# Nanobody substitutions against a Planktothricoides low-complexity protein

A surface that interleaves acids, bases and tyrosines poses an awkward chemical problem: a charge that pairs with one side chain may be repelled by the next, and a nonpolar group that covers a ring may also shut water away from a charge. The loops of this target, a low-complexity protein from Planktothricoides (possibly a single domain of it), form such a surface. The binder is a 125-residue nanobody. All structures and binding effects described here are computed, and none has been measured.

Target sequence: MEAAELKHRYQKGERNFNQVDLSGADLGDIDLSRCSLTGANLSDCYLIEADLRGANLVGANLSGAQMNRANLAGANLQDANLSGGSFREADFYRADLTRADLSKADLHEADLRETCLSWAILCESGLVEADLRYASLLSANLQRAILRETKVAYSSFCQSDLRNAELTEIDWELANLHGAIMPDRSLRDSLQD

Starting nanobody: QVQLVESGGGSVQAGGSLRLSCAASGKTFDIYPFGWFRQAPGKEREGVAALLVDSGITYYADSVKGRFTVSLDNAKNTVYLQMNSLKPEDTALYYCAAEDRYKRSKDKRTGMNYWGQGTQVTVSA

Predicted starting complex, target first:
């Protein structure tokens, strides 16, 4: 499906785009808020500043997508593939990213407040200056992730794997690290400094 | 502009209770997390508790869990911190703070946009 056809159908009131193949499409600034895109192929799409608020993206393929400053607030991204994508300054406020693949994703300055990232794969992701306050990263895989100046107050990293992650200039005082595997391979039983 | 005014500080003996209030005024439609912070003499300011306005979910520092309770009165646009079983270690200047979801804060460590002037809590042995 081409971008022009998608925009036309949306303007006509269509909201169900499940399983559509839009790979590589130019969808900058598009409004797909509250659309259903389950299992859609959005790999390598240009989605800069796109509006996907409240969209259903369960199992969608967003690998390699360019989504800087996209609005994904309240989106359902369970089981989605976001690997290798660019999400700088994207808004994920209250998004559900349970079991999502975010490996090698660029999340610099992303708003991830109140997200669910439980069991998500964040290996080799960049989270510099991202906001994870109030988020759940229960059992998330953060091996080799870069968390420099990331806000983490009131988040849960319980049972997460942080081996070889960069954890610089982070205030962990209010984060829950119970059972987390730290970069030095230690196991945490309580909140750390 | 949002203004935060704390009240209810004071002196109490160990084991006692105090209730702090934080009244918000101005353009409060976009305020989401309210946070309580404290700063003891010679120490860094630390987070104590938070309340997410739209969900009502509350969070606490481990040092105060089970003793402090944060609540909100929407009609008065006021956040409370009920402090029970107070210890001398709770002696500090207490601040309320608020975040505007749509306005990026210059305070990169806390993310809070607005701060009160603080109210002193003193707990004697």
């Amino acid at each position: 499906m081409e971008a022009a056809e998608l925009k036309h159908r949306y303007q006509k009131g269509e909201r169900n785009f499940n399983q559509v193949d839009l790979s590589g499409a130019d969808l900058g600034d598009i409004d797909l808020s509250r659309c259903s895109l389950t299992g859609a192929n959005l790999s390598d799409c240009y989605l800069i500043e796109a509006d996907l608020r409240g969209a259903n993206l369960v199992g969608a393929n967003l690998s390699g997508a360019q989504m800087n400053r996209a609005n994904l607030a309240g989106a359902n991204l369970q089981d989605a593939n976001l690997s290798g994508g660019s999400f700088r300054e994207a808004d994920f406020y209250r998004a559900d990213l349970t079991r999502a693949d975010l490996s090698k994703a660029d999340l610099h300055e992303a708003d991830l407040r109140e997200t669910c990232l439980s069991w998500a794969i964040l290996c080799e992701s960049g989270l510099v200056e991202a906001d994870l306050r109030y988020a759940s990263l229960l059992s998330a895989n953060l091996q080799r992730a870069i968390l420099r100046e990331t806000k983490v107050a009131y988040s849960s990293f319980c049972q997460s794997d942080l081996r070889n992650a960069e954890l610089t200039e982070i205030d962990w005082e209010l984060a829950n690290l119970h059972g987390a595997i730290m970069p030095d391979r230690s196991l945490r039983d309580s909140l750390q400094d | 502009q949002v203004q935060l005014v704390e009240s209810g500080g004071g002196s109490v003996q160990a084991g006692g209770s105090l209730r702090l209030s934080c009244a918000a005024s101005g353009k409060t439609f976009d305020i989401y997390p309210f946070g309580w912070f404290r700063q003891a003499p010679g120490k860094e300011r630390e987070g104590v508790a938070a309340l997410l306005v739209d969900s009502g979910i509350t969070y606490y520092a481990d040092s105060v869990k089970g003793r402090f309770t944060v609540s909100l009165d929407n009609a008065k646009n006021t956040v409370y911190l009920q402090m029970n079983s107070l210890k001398p270690e709770d002696t500090a200047l207490y601040y309320c703070a608020a975040e505007d979801r749509y306005k990026r804060s210059k305070d990169k460590r806390t993310g809070m946009n607005y701060w009160g002037q603080g109210t002193q809590v003193t707990v004697s042995a």

Numbering is sequential along each chain and follows no antibody scheme. Substitutions are always in the nanobody. Each candidate is built on the running best and compared with it, and its substitutions are carried forward only if it takes that place.

## CDR3 and the target's arginines

The first candidate, Glu99Asp/Thr110Ser, is expected to reduce affinity. In CDR3, Asp99 keeps the salt bridges to target Arg113 and Arg133 while avoiding the like charge of target Asp131, and Ser110 keeps the backbone hydrogen bond to Arg133. New backbone hydrogen bonds form elsewhere, but binder Lys108 loses its links to target Glu129 and Lys151, which may outweigh them.

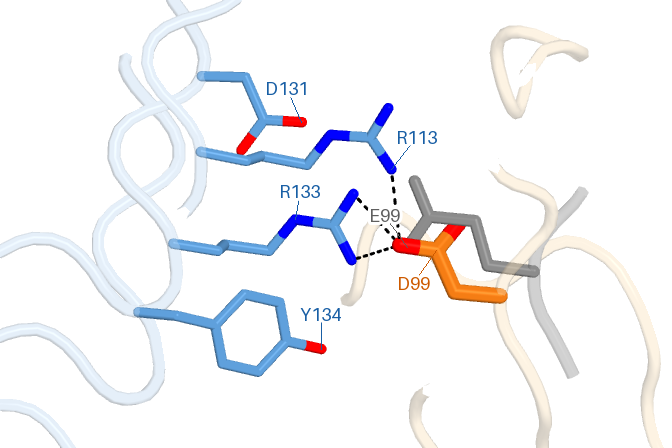
Glu99Asp with target Arg113, Asp131, Arg133 and Tyr134, showing the old side chain in gray, the new one in orange and target residues in blue. Here and below, any dashes link polar atoms that lie close in one sampled model; some don't hold up in repeat predictions, and the text doesn't count them.

Pro33Ala/Glu99Asp/Met112Tyr is expected to enhance affinity greatly and becomes the running best. Asp99 again pairs with both target arginines without crowding Asp131. Met112 only grazes target Arg133, whereas Tyr112 makes a hydrogen bond to target Tyr134. Position 33, in CDR1, has only marginal contact with Tyr134 either way. The new bond and reduced repulsion are plausible contributors, although no substitution is tested alone.

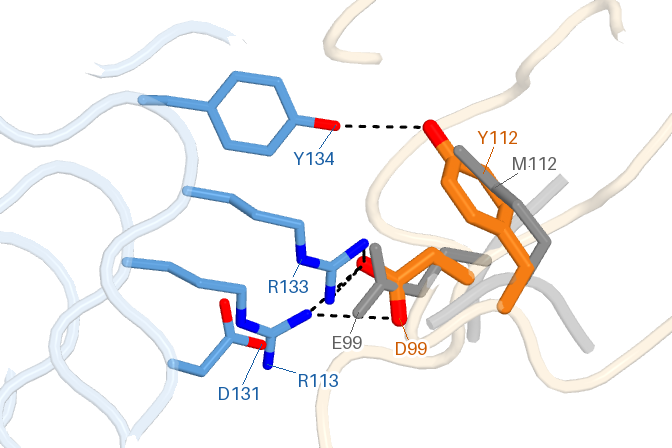
Glu99Asp and Met112Tyr with target Arg113, Asp131, Arg133 and Tyr134.

## CDR1 and CDR3 around target Tyr93

Tyr32Phe/Arg101Leu is expected to be a much weaker binder. In the running best, Tyr32 of CDR1 lies against target Tyr93, Arg113, Glu114 and Tyr134 and hydrogen-bonds to Glu114; Phe32 loses contact with that glutamate. Leu101 preserves the arginine's contact with Tyr93 and its backbone hydrogen bond to Arg113, but not its salt bridges to target Asp91 and Asp111. Leaving those acids without a partner is a likely cost.

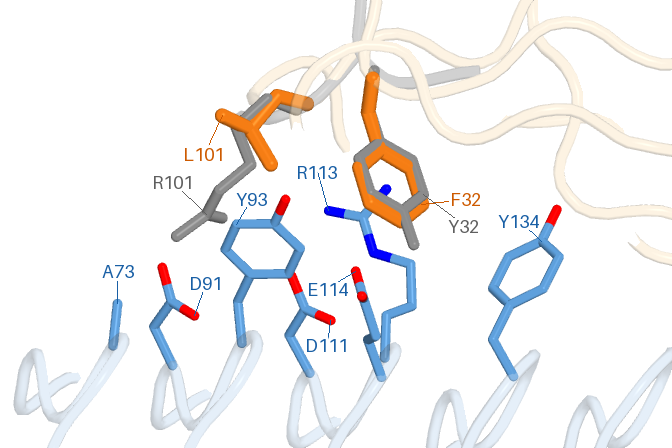
Tyr32Phe and Arg101Leu with target Asp91, Tyr93, Asp111, Arg113, Glu114 and Tyr134.

A large drop in affinity is expected for Tyr32Phe/Lys108Leu/Thr110His. Phe32 retains the tyrosine's packing but lacks the hydroxyl that bonds to target Glu114. In CDR3, Leu108 loses the backbone hydrogen bond to target Lys151, while His110 keeps the one to Arg133. These modest contact changes do not readily explain so large an effect.

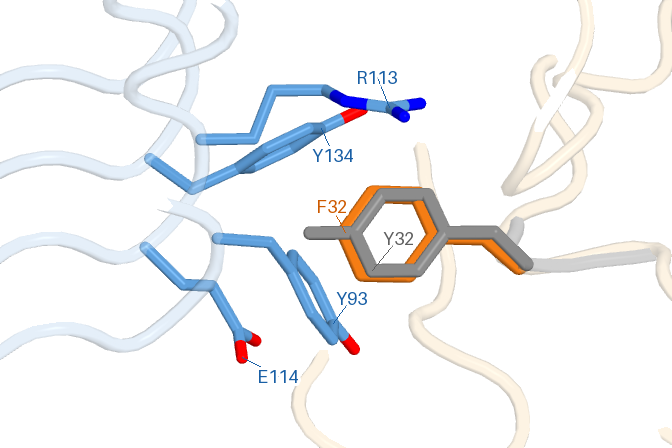
Tyr32Phe with target Tyr93, Arg113, Glu114 and Tyr134.

Arg101Val/Thr110Glu is expected to reduce affinity sharply. The complex cannot be modelled with confidence, so the new contacts are unknown. Valine has no charge to offer target Asp91 and Asp111, and any pairing of Glu110 with nearby target Arg133 remains conjecture.

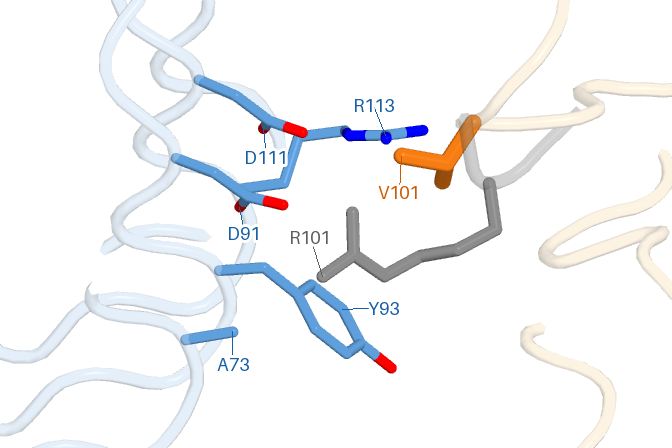
Arg101Val, overlaid on the earlier design's pose, with target Asp91, Tyr93, Asp111 and Arg113.

With Tyr32Phe/Arg101Pro, the nanobody is expected to bind far more weakly, and no reliable pose emerges. Besides the loss of the hydroxyl at position 32, proline removes the charge at 101 and restricts the backbone where it hydrogen-bonds to target Arg113.

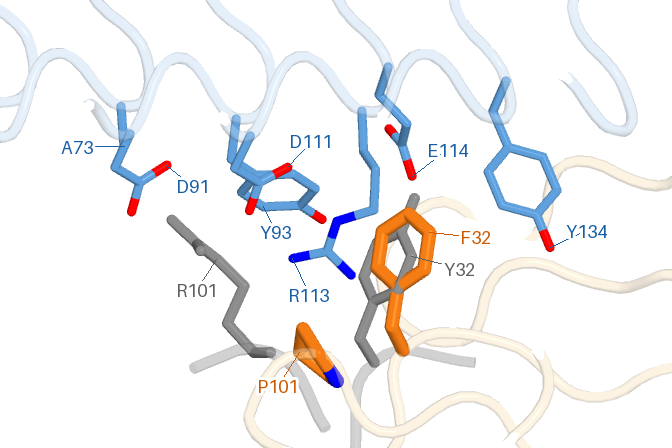
Tyr32Phe and Arg101Pro with target Asp91, Tyr93, Asp111, Arg113, Glu114 and Tyr134.

## CDR3 and CDR2 from target Tyr93 to Tyr154

Gly111Glu/Tyr112Trp is expected to be a far weaker binder, and its placement on the target is uncertain. Binder Gly111 only brushes target Arg133 and Lys151. Glutamate might seem to suit those bases, but the loop may need glycine's small size or flexibility. Tryptophan also replaces the phenol that bonds to target Tyr134 with a larger ring.

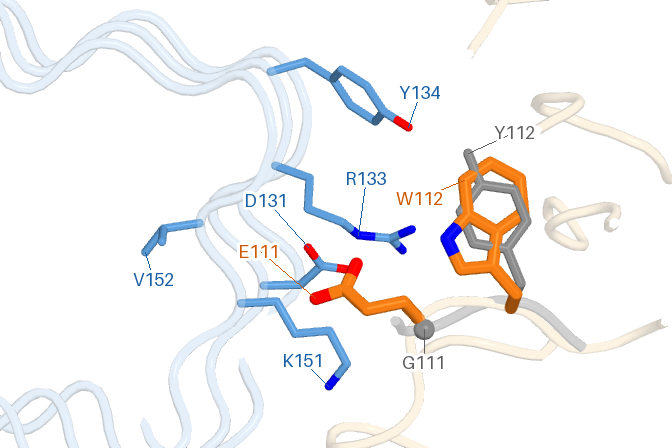
Gly111Glu and Tyr112Trp, overlaid on the earlier design's pose, with target Asp131, Arg133, Tyr134 and Lys151.

Arg101Pro/Lys108Leu/Thr110His is expected to reduce affinity substantially. Without a dependable pose, the fate of the backbone hydrogen bonds to target Arg113, Lys151 and Arg133 is unknown. Proline certainly cannot replace the arginine's salt bridges, but all these substitutions have already appeared in weaker candidates, and their effects cannot be separated.

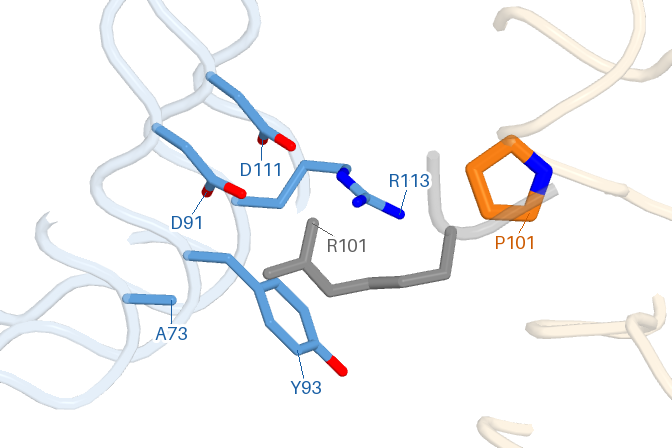
Arg101Pro with target Asp91, Tyr93, Asp111 and Arg113.

For Ala50Met/Tyr59His/Tyr112Phe, the expected result is much weaker binding, with no well-defined complex. In CDR2 of the running best, Ala50 rests against target Tyr154, and Tyr59 against both Tyr134 and Tyr154. Methionine adds bulk to this aromatic patch and histidine offers it a smaller, more polar ring, while Phe112 lacks the hydroxyl for bonding to Tyr134. Any of these could contribute.

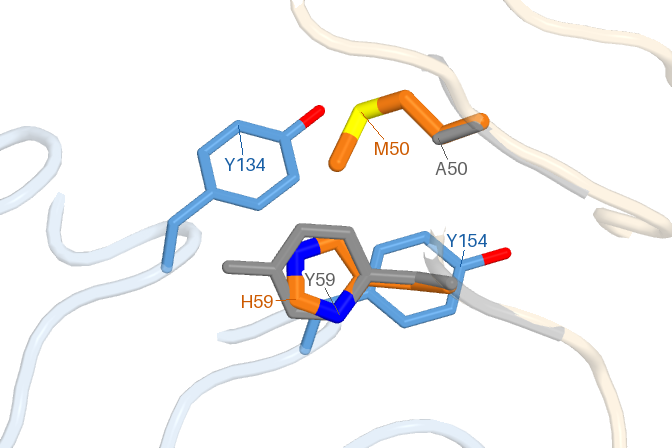
Tyr59His and Ala50Met, overlaid on the earlier design's pose, with target Tyr134 and Tyr154.

Ala50Leu/Asp99Gln/Gly111Ser is expected to lower affinity greatly. No trustworthy arrangement is found, so any explanation rests on the old contacts. Neutral glutamine cannot form the salt bridges to target Arg113 and Arg133, and the accompanying substitutions enlarge small residues beside target Tyr154 and Lys151.

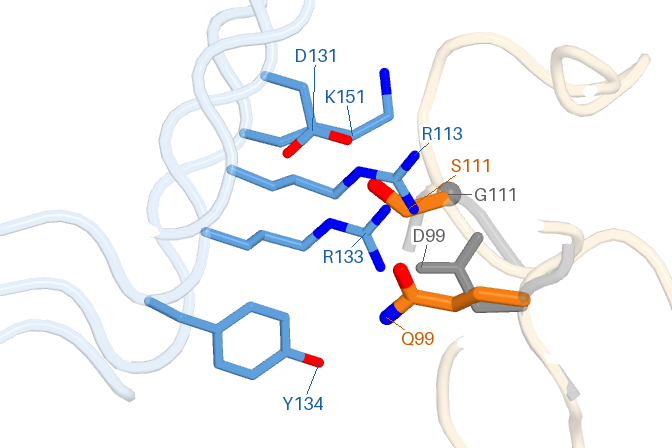
Asp99Gln and Gly111Ser, overlaid on the earlier design's pose, with target Arg113, Asp131, Arg133, Tyr134 and Lys151.

## Position 32 and accompanying loop positions

Tyr32Met/Ala50Phe/Arg109Thr is expected to be a considerably weaker binder. Met32 covers the same target residues as tyrosine, without the hydrogen bond to Glu114. Phe50 still contacts target Tyr154, so a larger residue can fit there, and binder Asp100 gains a backbone hydrogen bond to target Arg113. Thr109, however, makes no lasting contact where arginine pairs with target Asp171, a plausible source of the loss.

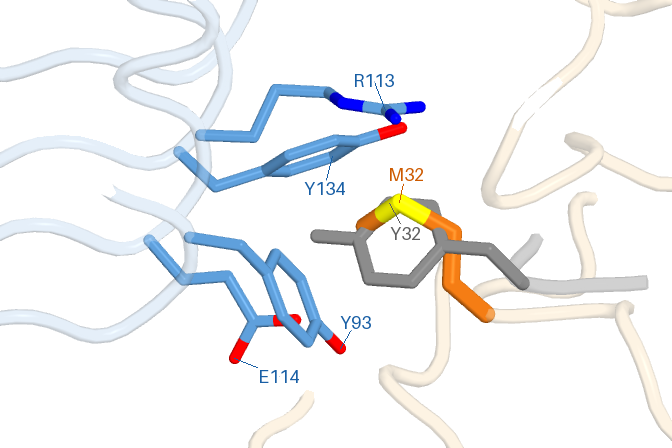
Tyr32Met with target Tyr93, Arg113, Glu114 and Tyr134.

A steep fall in affinity is expected from Tyr32Trp/Asp100Ser/Arg101Pro, whose binding mode is unresolved. Tryptophan adds bulk at a site already in contact with the target, and serine replaces an aspartate that only skims target Arg113. As in the other candidates with Pro101, target Asp91 and Asp111 lose their positive partner.

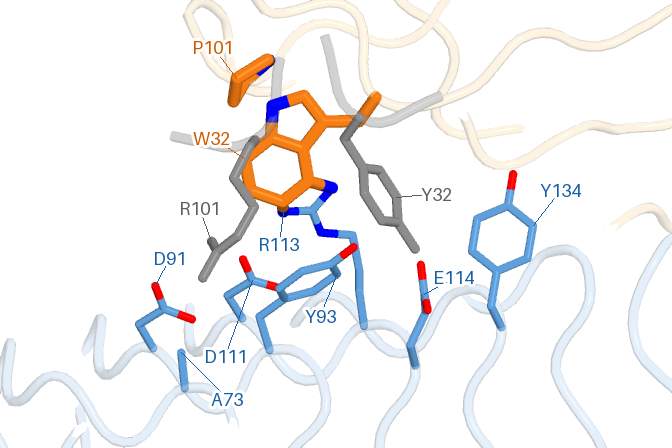
Tyr32Trp and Arg101Pro with target Asp91, Tyr93, Asp111, Arg113, Glu114 and Tyr134.

Tyr32Ile/Lys108Glu is expected to enhance affinity and becomes the running best. Ile32 lies against target Tyr93 and Arg113 only, and Glu108 gives up the backbone hydrogen bond to target Lys151, staying in loose contact. Meanwhile, binder Asp99 gains a hydrogen bond to target Tyr134, and binder Asp100 a backbone hydrogen bond to Arg113. The smaller residue at 32 may let CDR3 settle closer, or an acid may better suit the vicinity of Lys151. In either case, the bond from Tyr32 to target Glu114 is dispensable in this combination.

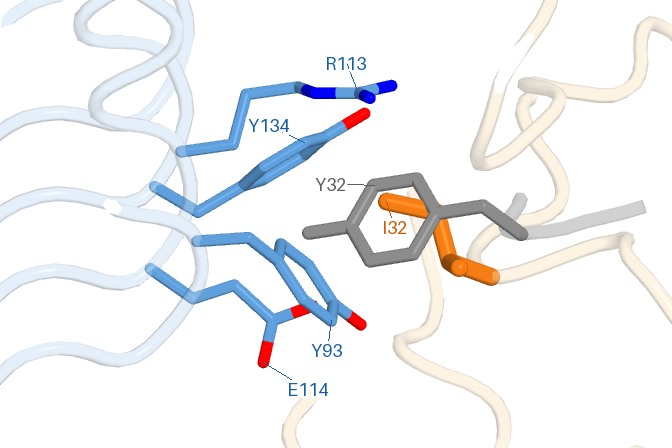
Tyr32Ile with target Tyr93, Arg113, Glu114 and Tyr134.

Ile32Met/Phe34Tyr/Asp99Glu is expected to be a weaker binder. Met32 extends its packing to target Glu114 and Tyr134, while position 34 in CDR1 has no persistent target contact before or after. Glu99 keeps the aspartate's partners but brings its charge close to target Asp131 again. Framework Ala49 gains a backbone hydrogen bond to target Tyr154, and binder Asp100 loses its bond to Arg113. That loss and the renewed repulsion may outweigh the added contacts.

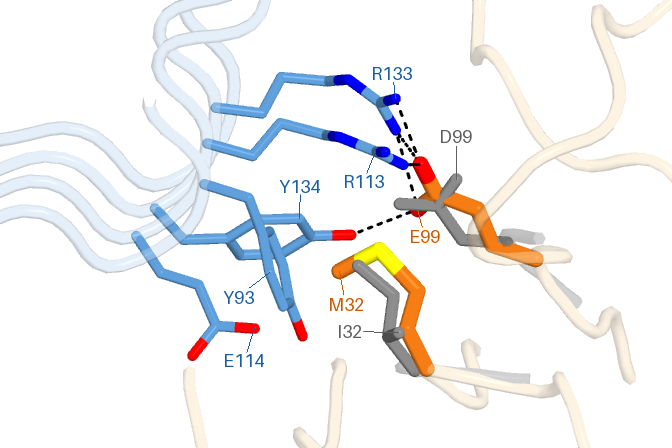
Asp99Glu and Ile32Met with target Tyr93, Arg113, Glu114, Arg133 and Tyr134.

## The charged rim and the contacts with target Tyr134 and Tyr154

Asp100Glu/Arg109Gly/Tyr112Val is expected to reduce affinity markedly. Glu100 preserves the backbone hydrogen bond to target Arg113. Gly109, however, abandons the salt bridge to target Asp171, and Val112 merely grazes target Arg133 in place of bonding to Tyr134. These lost polar contacts probably account for the decline.

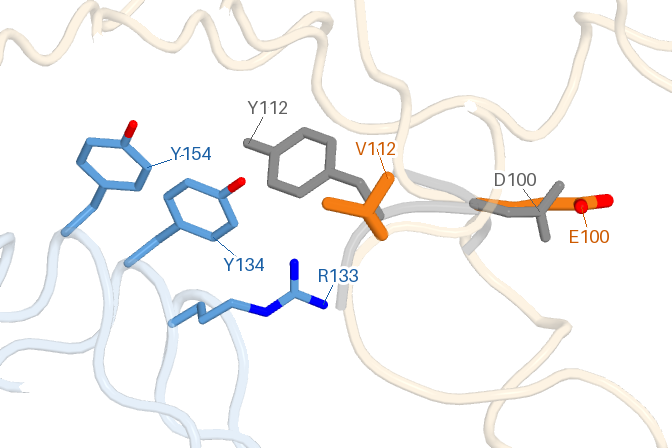
Tyr112Val and Asp100Glu with target Arg133, Tyr134 and Tyr154.

Much weaker binding is expected of Asp54Tyr/Tyr59Trp/Arg101Phe, which yields no convincing pose. Aromatic rings replace both the CDR2 acid that pairs with target Arg94 and the CDR3 base that pairs with target Asp91 and Asp111. Trp59 also enlarges the ring against target Tyr134 and Tyr154. Added aromatic surface appears to be a poor exchange for matched charges here.

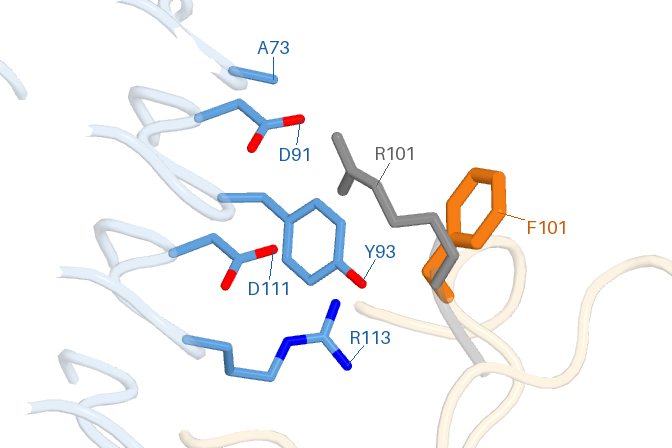
Arg101Phe, overlaid on the earlier design's pose, with target Asp91, Tyr93, Asp111 and Arg113.

Asp99Ser/Gly111Asn is expected to be a far weaker binder, with contacts too uncertain to assign. Serine removes the charge that bridges target Arg113 and Arg133, and asparagine adds a side chain in place of glycine. The earlier candidate with Gln99 and Ser111 makes the same kinds of change, so the two effects remain entangled.

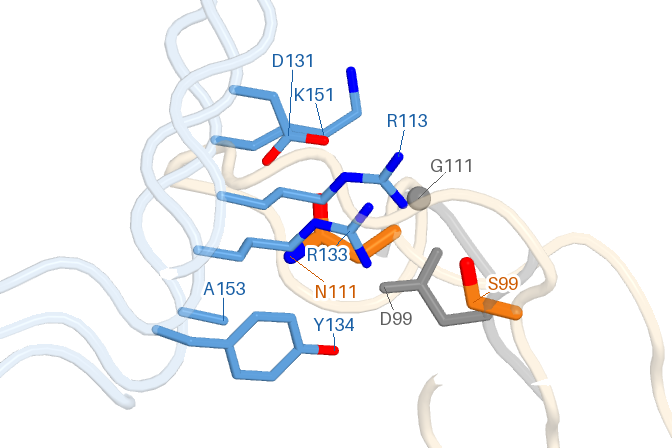
Asp99Ser and Gly111Asn, overlaid on the earlier design's pose, with target Arg113, Asp131, Arg133, Tyr134 and Lys151.

Ala50Ile/Gly111Glu is expected to reduce affinity greatly, and its position on the target cannot be established. Isoleucine introduces a branched side chain beside target Tyr154, and glutamate replaces the glycine near target Arg133 and Lys151. Poorer fit at either site is plausible, even though the direct salt-bridging residues are all still present.

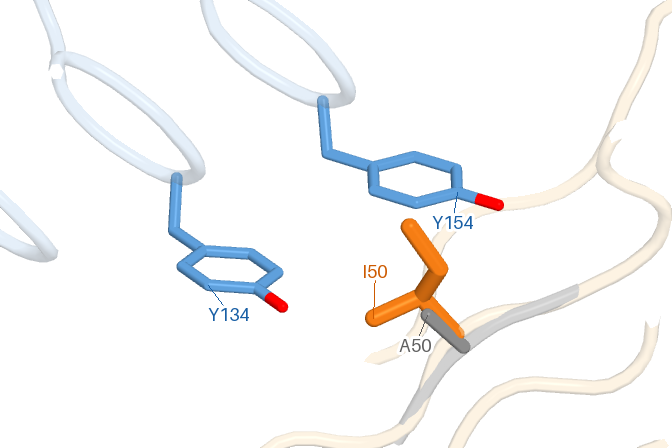
Ala50Ile, overlaid on the earlier design's pose, with target Tyr134 and Tyr154.

## What the target wants from a binder

The best design overall carries Tyr32Ile/Pro33Ala/Glu99Asp/Lys108Glu/Met112Tyr. It is expected to be a much stronger binder than the starting nanobody, and its interface is predicted with confidence.

Best design: QVQLVESGGGSVQAGGSLRLSCAASGKTFDIIAFGWFRQAPGKEREGVAALLVDSGITYYADSVKGRFTVSLDNAKNTVYLQMNSLKPEDTALYYCAADDRYKRSKDERTGYNYWGQGTQVTVSA

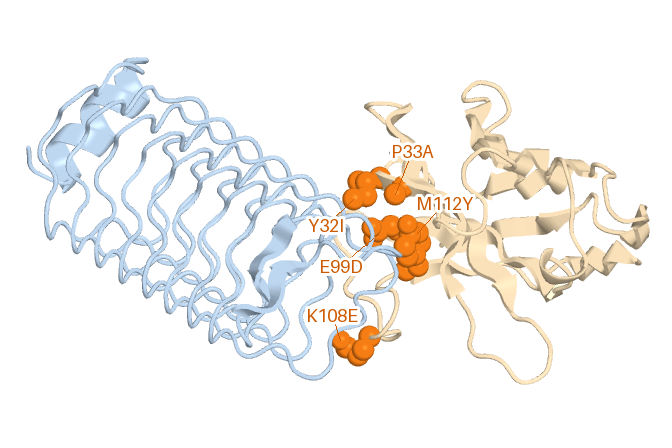
The whole final complex, with the target in pale blue, the nanobody in pale orange and side chains that differ from the start as orange spheres.

The predictions favor charges matched to the target's own. Binder position 99 calls for an acid between target Arg113 and Arg133, preferably aspartate, whose shorter reach avoids target Asp131. Binder Arg101 pairs with target Asp91 and Asp111 while lying against Tyr93. Binder Arg109 meets target Asp171, and binder Asp54 meets target Arg94. Backbone hydrogen bonds from binder positions 100 and 110 to target Arg113 and Arg133 complete this network.

Around the target's tyrosines, the predictions favor binder Tyr112 as a hydrogen-bond partner for Tyr134, with binder Ala50, Leu52 and Tyr59 packing across the patch formed by target Glu114, Tyr134 and Tyr154. Binder Ile32, against target Tyr93 and Arg113, is favored in combination with Glu108.

The changes to avoid are neutral residues at binder positions 99, 101 and 109, loss of the phenol at 112, and enlargement of binder Ala50 or Gly111. Every candidate containing one of these on the running best with Tyr112 is predicted to bind much more weakly. Because substitutions always come in groups, these preferences are inferences from recurring patterns, and the share of any single residue remains uncertain.